The starting design is an antibody Fv that sits against the strands and loops of an MSMEG_0570 family nitrogen starvation response protein from Methylophilaceae. Its structures and all binding effects described here are computed, and only experiments could confirm them.

Target: MPSVYFNVVWPDESRSQCYSPSTVIKQFLVEGESYEVDVFMEKVREGLAQASEKVRAKYGYSCSAAADQLKTIEDLVAKGNFPKGSKILIRRITENDL

Starting design: VH: EVQLVESGGGLVQPGGSLRLSCVASGFTFSNSVMNWVRQAPGKGLEWLSYINFYGSTIYYADSVKGRFTISRDNAKNSMYLQMNSLRAEDTAVYYCVRRNLGEGSPGDGYGIDSWGQGTLVTVSS VL: DIVMTQSPLSLPVTPGEPASISCRSSQSSINGIELDVDWYLQKPGQSPQLLIYLTSIRASGVPDRFSGSGSGTDFTLKISRVEAEDVGVYYCMQSLGGITFGQGTRLEIK

Structure prediction before any mutation:
């Protein structure tokens, strides 16, 4: 099951490379599109939850990578105090097939 | 529709001070981080300073650190550059810029897609 | 700091012929995030205007004779057929580690 990195440009122009253990995140986030912060958070919470469940269902182990990534994103957004209506850009989504 | 209008440039002696203003329209100013960029006559573009939405995070280029102060007033859709201890090498056209992060519909750009006319600062004895 | 180096610095071109401008960065990535480049044109007496963002995407209203490409440390702006209106100074820019401009390439009709 390929994992993915999704590169994010935050509203303050800082950047992060984020991780998902499953490509299912691509059903929620589209490369090149921007989302309001709250919409992004809804999508990333659901997408990482489903990615974690796909890993558990396929391999039988709890996957901490999705939960750790979500925690990191939540902490960053909380500390960032981004204005209501400001945008997050999904700069790139890269699959790791190896 | 995005407009950035710089003002406050002029002729000043070395060691003097000027305060530049930037008035923004056509976008939600309080949702954007802002930057100053300058261009000396016949020279290239040089980034100078960054300010976040609230003025709580600020960066400066080494060439101006300690001499220039960036600030903003979101109620007035305005950003400022206080320039102190001016030197001959500060002679330039000064631009305020914001980077579009794909605001609006799909297909909106990313980058510095709107530039004002700039304001000329001349530092000469 | 990431340094952006343009080549050539001066580019005389016959109208109708192609032109190519190179931009090289001192780094290819920071913390696993690959660098990309924007391109700006400053026509005589005007403010800069965005041509290309994210290395290869044309800004709105930019003719399709302009194209951008590159990866790693090497980036290129191409003009397939130079027109008189293309005269000016071209700048590459990166914004991964701060904002840094190349030194500019002056395109002139000869």
């Amino acid at each position: 099951m390929p994992s993915v990195y999704f590169n994010v440009v935050w509203p303050d122009e800082s950047r992060s490379q984020c991780y998902s253990p499953s490509t299912v995140i691509k059903q929620f986030l589209v490369e090149g599109e921007s989302y309001e912060v709250d919409v992004f958070m809804e999508k990333v919470r659901e997408g990482l939850a489903q990615a974690s469940e796909k890993v558990r269902a396929k391999y039988g182990y709890s996957c901490s990578a999705a939960a750790d990534q979500l925690k990191t994103i939540e902490d960053l957004v909380a500390k960032g105090n981004f204005p209501k209506g400001s945008k997050i850009l999904i700069r790139r989504i890269t699959e790791n097939d190896l | 529709e995005v407009q950035l209008v710089e003002s406050g440039g002029g002729l000043v002696q070395p060691g003097g001070s000027l305060r530049l203003s930037c008035v923004a329209s056509g976008f939600t100013f309080s949702n954007s981080v802002m930057n100053w960029v300058r261009q000396a006559p016949g020279k290239g573009l040089e980034w100078l300073s960054y300010i976040n939405f609230y003025g709580s995070t600020i960066y400066y280029a080494d060439s101006v650190k300690g001499r220039f102060t960036i600030s903003r007033d979101n109620a007035k859709n305005s950003m400022y550059l206080q320039m102190n201890s001016l030197r001959a090498e500060d002679t330039a056209v000064y631009y305020c810029v914001r980077r579009n992060l794909g605001e609006g519909s799909p297909g909106d750009g990313y980058g510095i897609d709107s530039w004002g006319q700039g304001t000329l600062v001349t530092v000469s004895s | 700091d990431i340094v952006m180096t343009q080549s050539p610095l001066s580019l005389p071109v016959t109208p109708g012929e192609p032109a190519s401008i190179s931009c090289r960065s001192s780094q290819s990535s920071i913390n696993g995030i690959e660098l990309d480049v924007d391109w700006y044109l400053q026509k005589p007496g005007q403010s800069p205007q965005l041509l290309i963002y994210l290395t290869s995407i044309r800004a709105s209203g930019v003719p399709d004779r302009f194209s951008g490409s590159g990866s790693g440390t090497d980036f290129t702006l191409k003009i397939s057929r130079v027109e008189a209106e293309d005269v000016g100074v071209y700048y590459c820019m990166q914004s991964l580690g701060g904002i840094t401009f190349g030194q500019g390439t002056r395109l002139e009709i000869k």

H: and L: mark the binder's heavy and light chains, and residues without a prefix belong to the target. Numbering runs sequentially along each chain rather than following an antibody scheme.

In CDR-H2, H:F53 rests against P11, D12, F82 and P83, while H:Y50 and H:Y54 hydrogen-bond to the backbones of D12 and N81, respectively. In CDR-H3, H:R99 lies against E13, H:L101 against V9 and P11, and H:Y110 against L89. The light chain faces a group of arginines, with salt bridges from L:E34 to R92 and from L:D36 to R15 and R91. Each round modifies the best design so far and is judged against it.

Round 1 makes the substitutions H:N31S, H:F53Y and L:I33V, and predicted affinity falls sharply. Originally H:N31 touches S86, H:F53 contacts two target loops, and L:I33 lies along R15, S16 and Q17. The variant cannot be placed reliably on the target, so its contacts offer no explanation. Even conservative changes can be costly together.

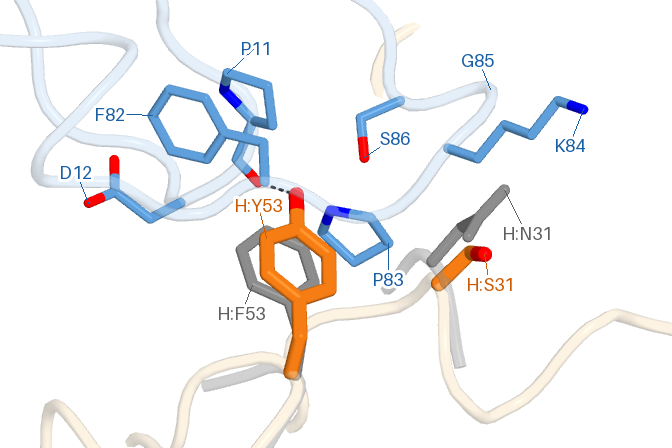
H:F53Y and H:N31S near P11, D12, F82, P83 and S86, with old side chains gray, new ones orange and target residues blue. Only one of the repeated predictions is pictured each time, with dashes for its possible hydrogen bonds; the text follows the consensus of the predictions, so the two can differ.

Round 2 pairs H:R99K with L:S95T, and the variant is predicted to bind more weakly. Lysine, like arginine, lies against E13 and near the like charge of R15, while threonine preserves serine's hydrogen bond to R15. These unchanged contacts do not account for the loss.

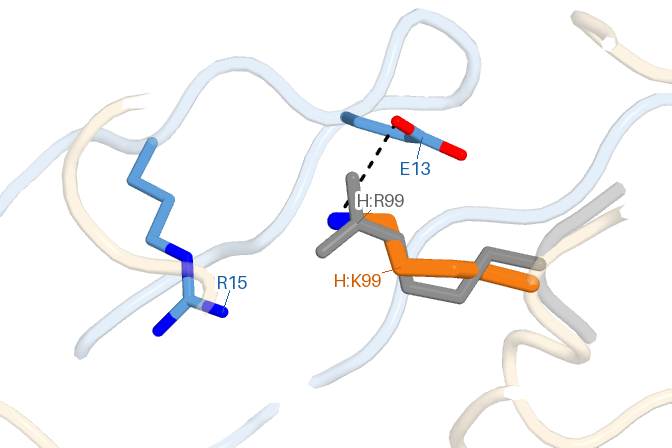
H:R99K beside E13 and R15.

In round 3, H:R99H and L:E34Y are expected to hurt badly. Histidine is shorter than the arginine that reaches E13 and is mostly neutral, and tyrosine cannot reproduce the salt bridge from L:E34 to R92. Either change could matter, but no dependable binding arrangement emerges.

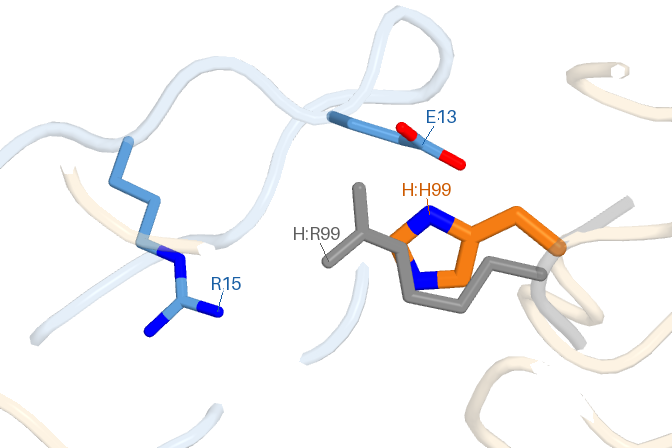
H:R99H near E13 and R15, with the variant laid onto the earlier design's pose.

Round 4 tries H:N31L with L:S95Q, and predicted affinity falls. The leucine touches P83 and G85 instead of S86, and the longer glutamine loses serine's hydrogen bond to R15. Elsewhere, H:F53 leaves F82 and L:E34 loses its backbone hydrogen bond to R91. These losses may outweigh the new packing.

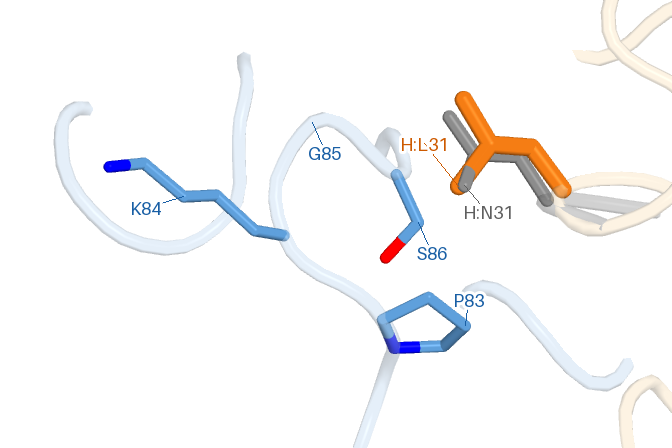
H:N31L beside P83, K84, G85 and S86.

Round 5 combines H:S32Y, H:Y110F and H:G111A, and predicted affinity rises. Without the hydroxyl, the ring of H:F110 keeps L89 and also meets V9, a plausible match between nonpolar side chains. The other two positions make no lasting target contact before or after, though they could influence loop shape, so the credit cannot be divided. All three substitutions are carried forward.

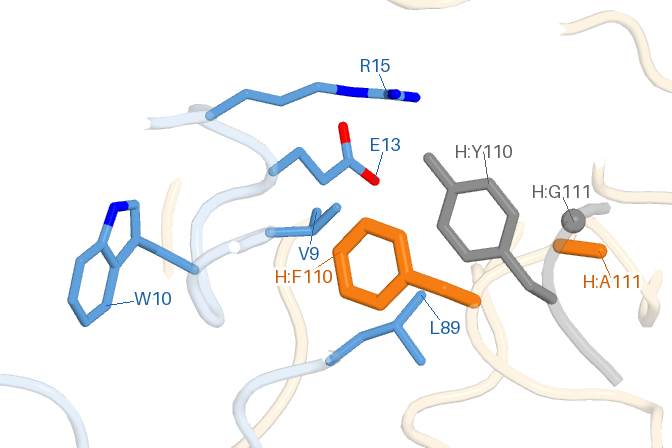
H:Y110F and H:G111A with V9, W10, E13, R15 and L89.

With H:S30N, H:F110L and L:S95R, the round 6 variant is predicted to bind far more weakly. Beforehand, H:S30 grazes P83, H:F110 covers V9 and L89, and L:S95 hydrogen-bonds to R15. Removing the ring and putting a positive charge beside R15 are both plausible costs, but the variant's placement is too uncertain to check either.

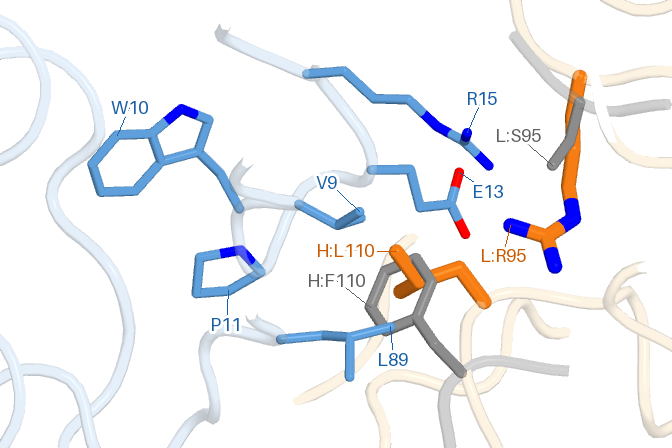
H:F110L and L:S95R near V9, E13, R15 and L89.

Round 7 introduces H:F53W and H:L101E, which together are expected to hurt. Tryptophan touches the same residues as phenylalanine, gaining no partner for its extra bulk. H:E101 lacks the leucine's backbone hydrogen bond to S34 and brings a negative charge close to E13, suggesting repulsion. The bond from L:S95 to R15 also disappears.

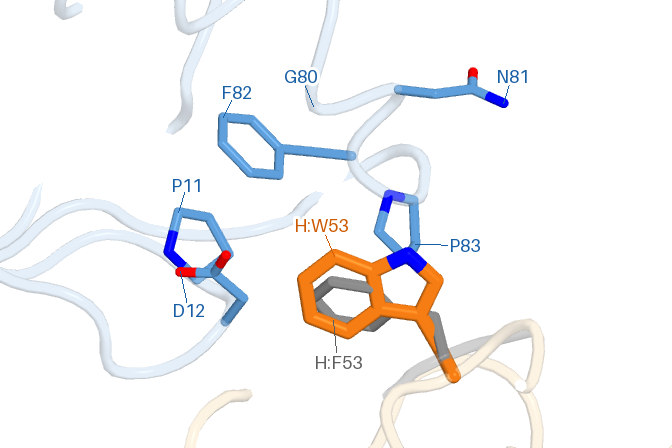
H:F53W among P11, D12, N81, F82 and P83.

Round 8 makes H:G104S, L:E34D and L:L35I, and predicted affinity drops. Aspartate keeps the charge of L:E34 but loses the salt bridge to R92, probably because it is one carbon shorter. L:I35 gives up a faint contact with R91, and heavy position 104 has no steady partner in either form. A matching charge still has to reach its counterpart.

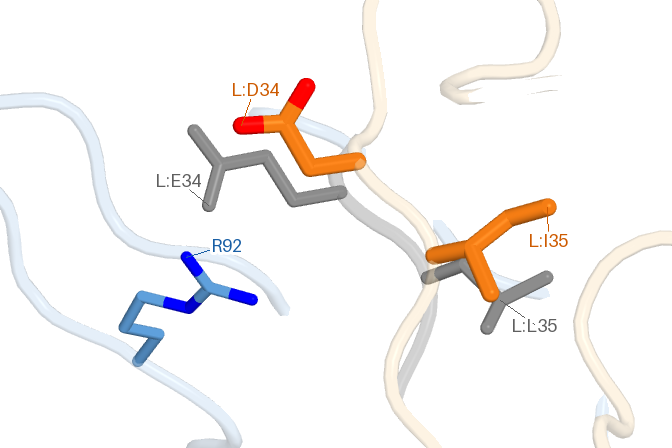
L:E34D and L:L35I near R92.

In round 9, H:L101Y, L:G32N and L:D36Y lower predicted affinity greatly. L:Y36 still lies against R91 but cannot make the aspartate's salt bridges to R15 and R91, a likely cost. H:Y101 trades the backbone bond to S34 for contact with K87, while L:N32 retains the backbone bond to Q17. Elsewhere, L:S95 gains a backbone bond to R15 and H:F53 loses F82.

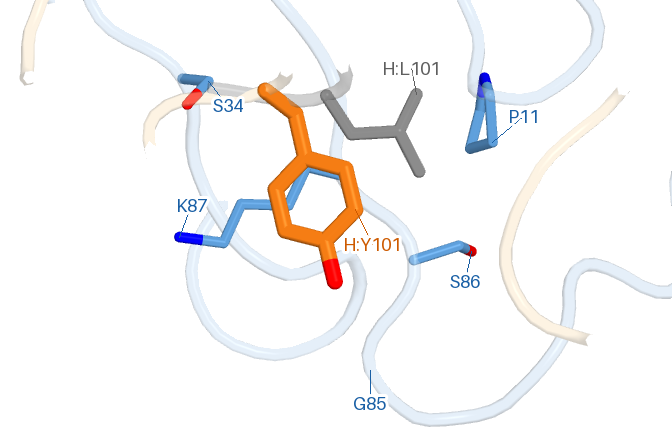
H:L101Y with P11, S34, G85, S86 and K87.

Round 10 brings H:G102L and H:P106G, and the design is predicted to bind more tightly. Neither new residue holds a steady contact, and of the old pair only H:G102 brushes S34. Instead the binder shifts: H:E103 settles against K87, and H:D108 hydrogen-bonds to the backbones of G32 and S34. Meanwhile H:V33 releases E13, H:F53 releases F82 and H:Y54 releases P83. Glycine and proline strongly affect backbone freedom, so a reshaped CDR-H3 is a reasonable explanation. Both substitutions are kept.

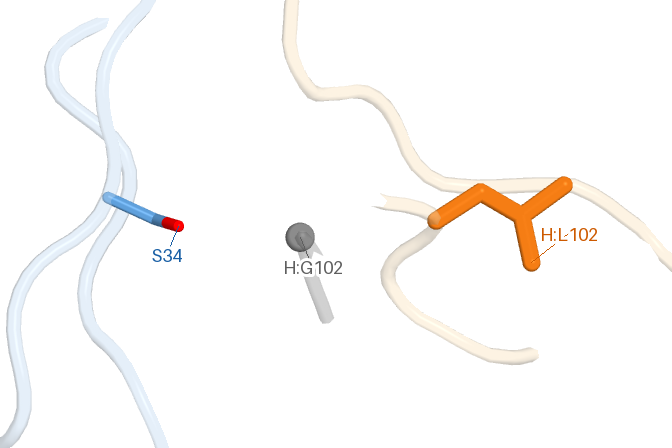
H:G102L near S34.

Round 11 tests H:V33R and L:E34W, and predicted affinity falls. Where valine touches only D12, arginine adds a salt bridge to E13 and a hydrogen bond to the P11 backbone. Tryptophan, however, forfeits the glutamate's links to R91 and R92. H:Y50 also loses its bond to D12, and L:I33 moves from N7 and R91 to R15. The new interactions apparently do not repay the lost ones.

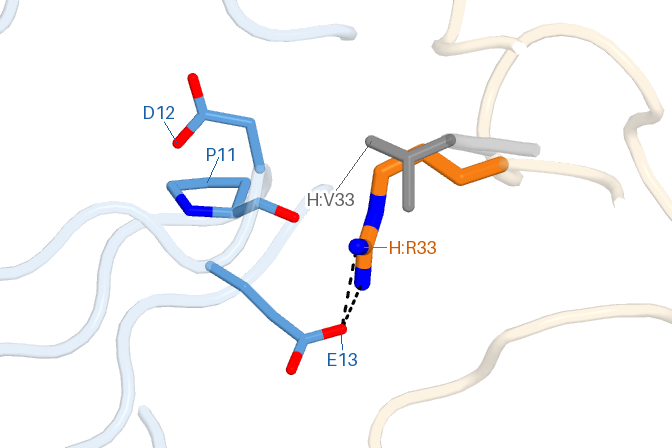
H:V33R beside P11, D12 and E13.

The round 12 substitutions, H:E103Q, H:D108S and H:G109I, are expected to hurt severely. Glutamine hydrogen-bonds to S34 but gives up the salt bridge to K87. Serine loses the aspartate's hold on G32, E33 and S34, and isoleucine only skims L89 and R91, little more than glycine does. H:F110 also leaves L89, suggesting a broadly loosened CDR-H3.

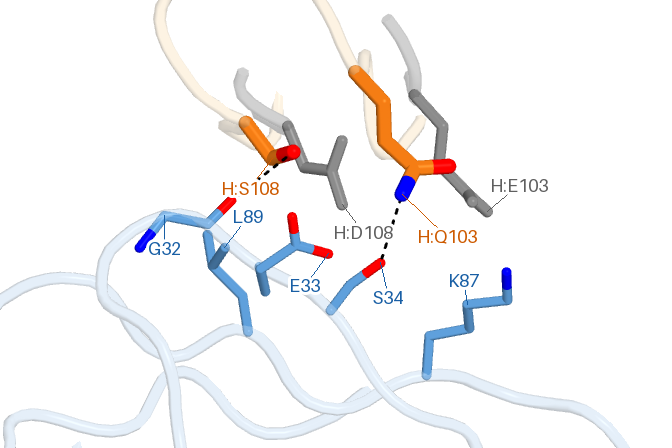
H:D108S and H:E103Q with G32, E33, S34, K87 and L89.

Round 13 makes H:Y54V and H:D108N, and predicted affinity rises. Valine stays against N81 without the tyrosine's hydrogen bond. Of the aspartate's contacts, asparagine retains only a hydrogen bond to S34. H:E103 gains its own bond to S34, while H:F110 loses L89. With so much given up, the contacts do not readily explain the gain. Both substitutions join the best design so far.

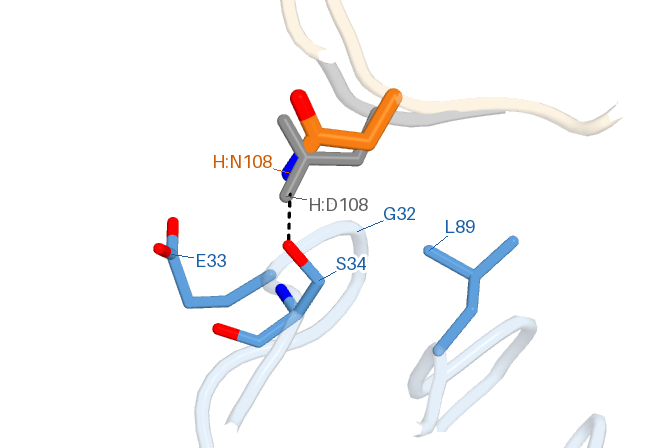
H:D108N beside G32, E33, S34 and L89.

Round 14 applies H:V54Y, H:R99G and H:N108D, and the result is predicted to bind much more weakly. The two reversions, at positions facing N81 and S34, make this the round 10 design with only H:R99G added. That design has a defined binding arrangement and this one does not, which points to the arginine. By now it forms a salt bridge with E13, which glycine cannot supply.

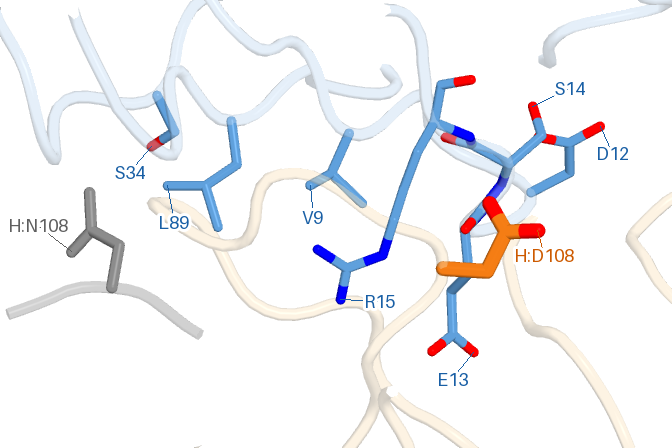
H:N108D with V9, E13, R15, S34 and L89, the variant being laid onto the earlier design's pose.

In round 15, H:L101Q and L:D36N send predicted affinity steeply down. Glutamine replaces leucine's packing against K87 with a hydrogen bond to its backbone. Asparagine is nearly the shape of aspartate but neutral, and the salt bridge to R91 disappears. Although some contacts form elsewhere, H:R99 loses its packing against E13, and H:E103 its packing against K87 and bond to S34. As in round 9, the missing charge is a likely cause, but both rounds also alter H:L101.

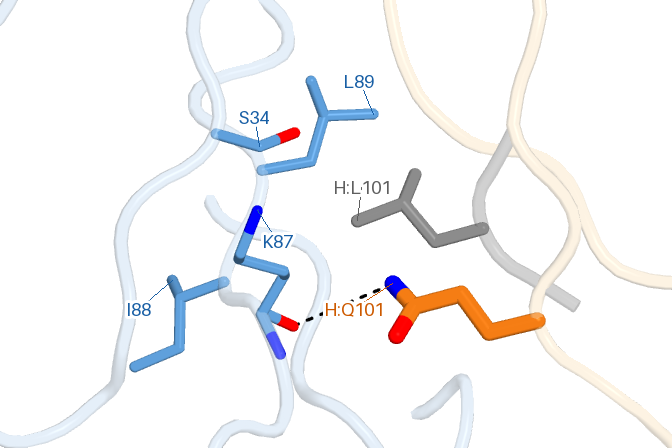
H:L101Q near S34, K87, I88 and L89.

Round 16 combines H:Y50R, L:G32T and L:S95K, which are expected to hurt greatly. Before the change, H:Y50 hydrogen-bonds to the D12 backbone, while L:G32 and L:S95 just reach R92 and R15, respectively. Losing that bond or placing lysine near R15 could be responsible, but there is no trustworthy model of the complex to inspect.

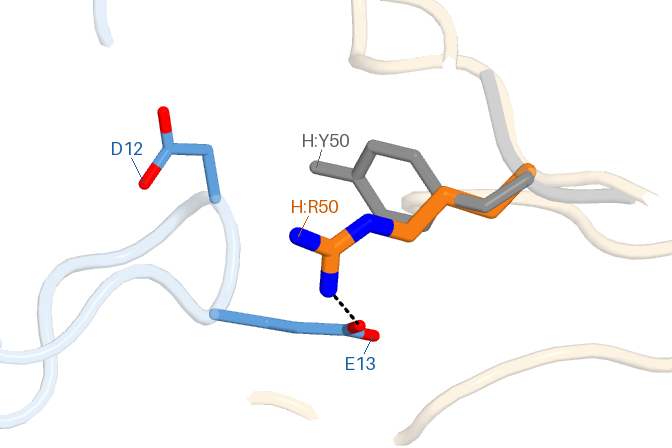
H:Y50R beside D12 and E13.

The best design overall comes from round 13 and is predicted to bind far more tightly than the start, with a confidently modelled interface. It carries H:S32Y, H:Y54V, H:G102L, H:P106G, H:D108N, H:Y110F and H:G111A, and its light chain is unchanged.

Final design: VH: EVQLVESGGGLVQPGGSLRLSCVASGFTFSNYVMNWVRQAPGKGLEWLSYINFVGSTIYYADSVKGRFTISRDNAKNSMYLQMNSLRAEDTAVYYCVRRNLLEGSGGNGFAIDSWGQGTLVTVSS VL: DIVMTQSPLSLPVTPGEPASISCRSSQSSINGIELDVDWYLQKPGQSPQLLIYLTSIRASGVPDRFSGSGSGTDFTLKISRVEAEDVGVYYCMQSLGGITFGQGTRLEIK

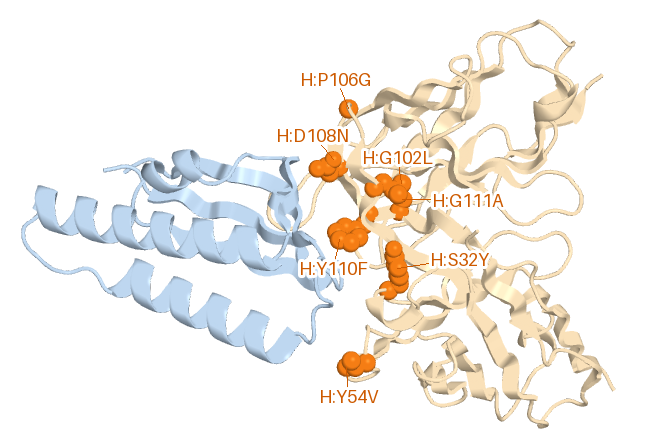
The whole final complex, with the target pale blue, the binder pale orange and side chains that differ from the start as orange spheres.

Against this target, the predictions favor complementary charges with enough reach: glutamate at L:34 for R92, aspartate at L:36 for R91, glutamate at H:103 for K87 and arginine at H:99 for E13. Around them, they favor nonpolar packing, with H:F53 on P11, D12 and P83, H:F110 on V9 and E13, H:L101 on K87, and L:I33 on N7, R91 and R92. Valines at H:33 and H:54 suffice against D12 and N81. Polar side chains add hydrogen bonds, from H:Y50 to the D12 backbone and from H:N108 and H:E103 to S34. H:L102 and H:G106 appear to help indirectly, through the shape of CDR-H3.

The predictions argue against shortening or neutralizing the salt-bridge partners, placing an acid at H:101 near E13, and replacing the small L:S95 with a larger or positive residue beside R15. Because substitutions come in groups, most of these preferences are inferred from combinations. The most repeated warnings concern H:R99, L:E34 and L:S95, since every variant that replaces one of them is predicted to bind more weakly.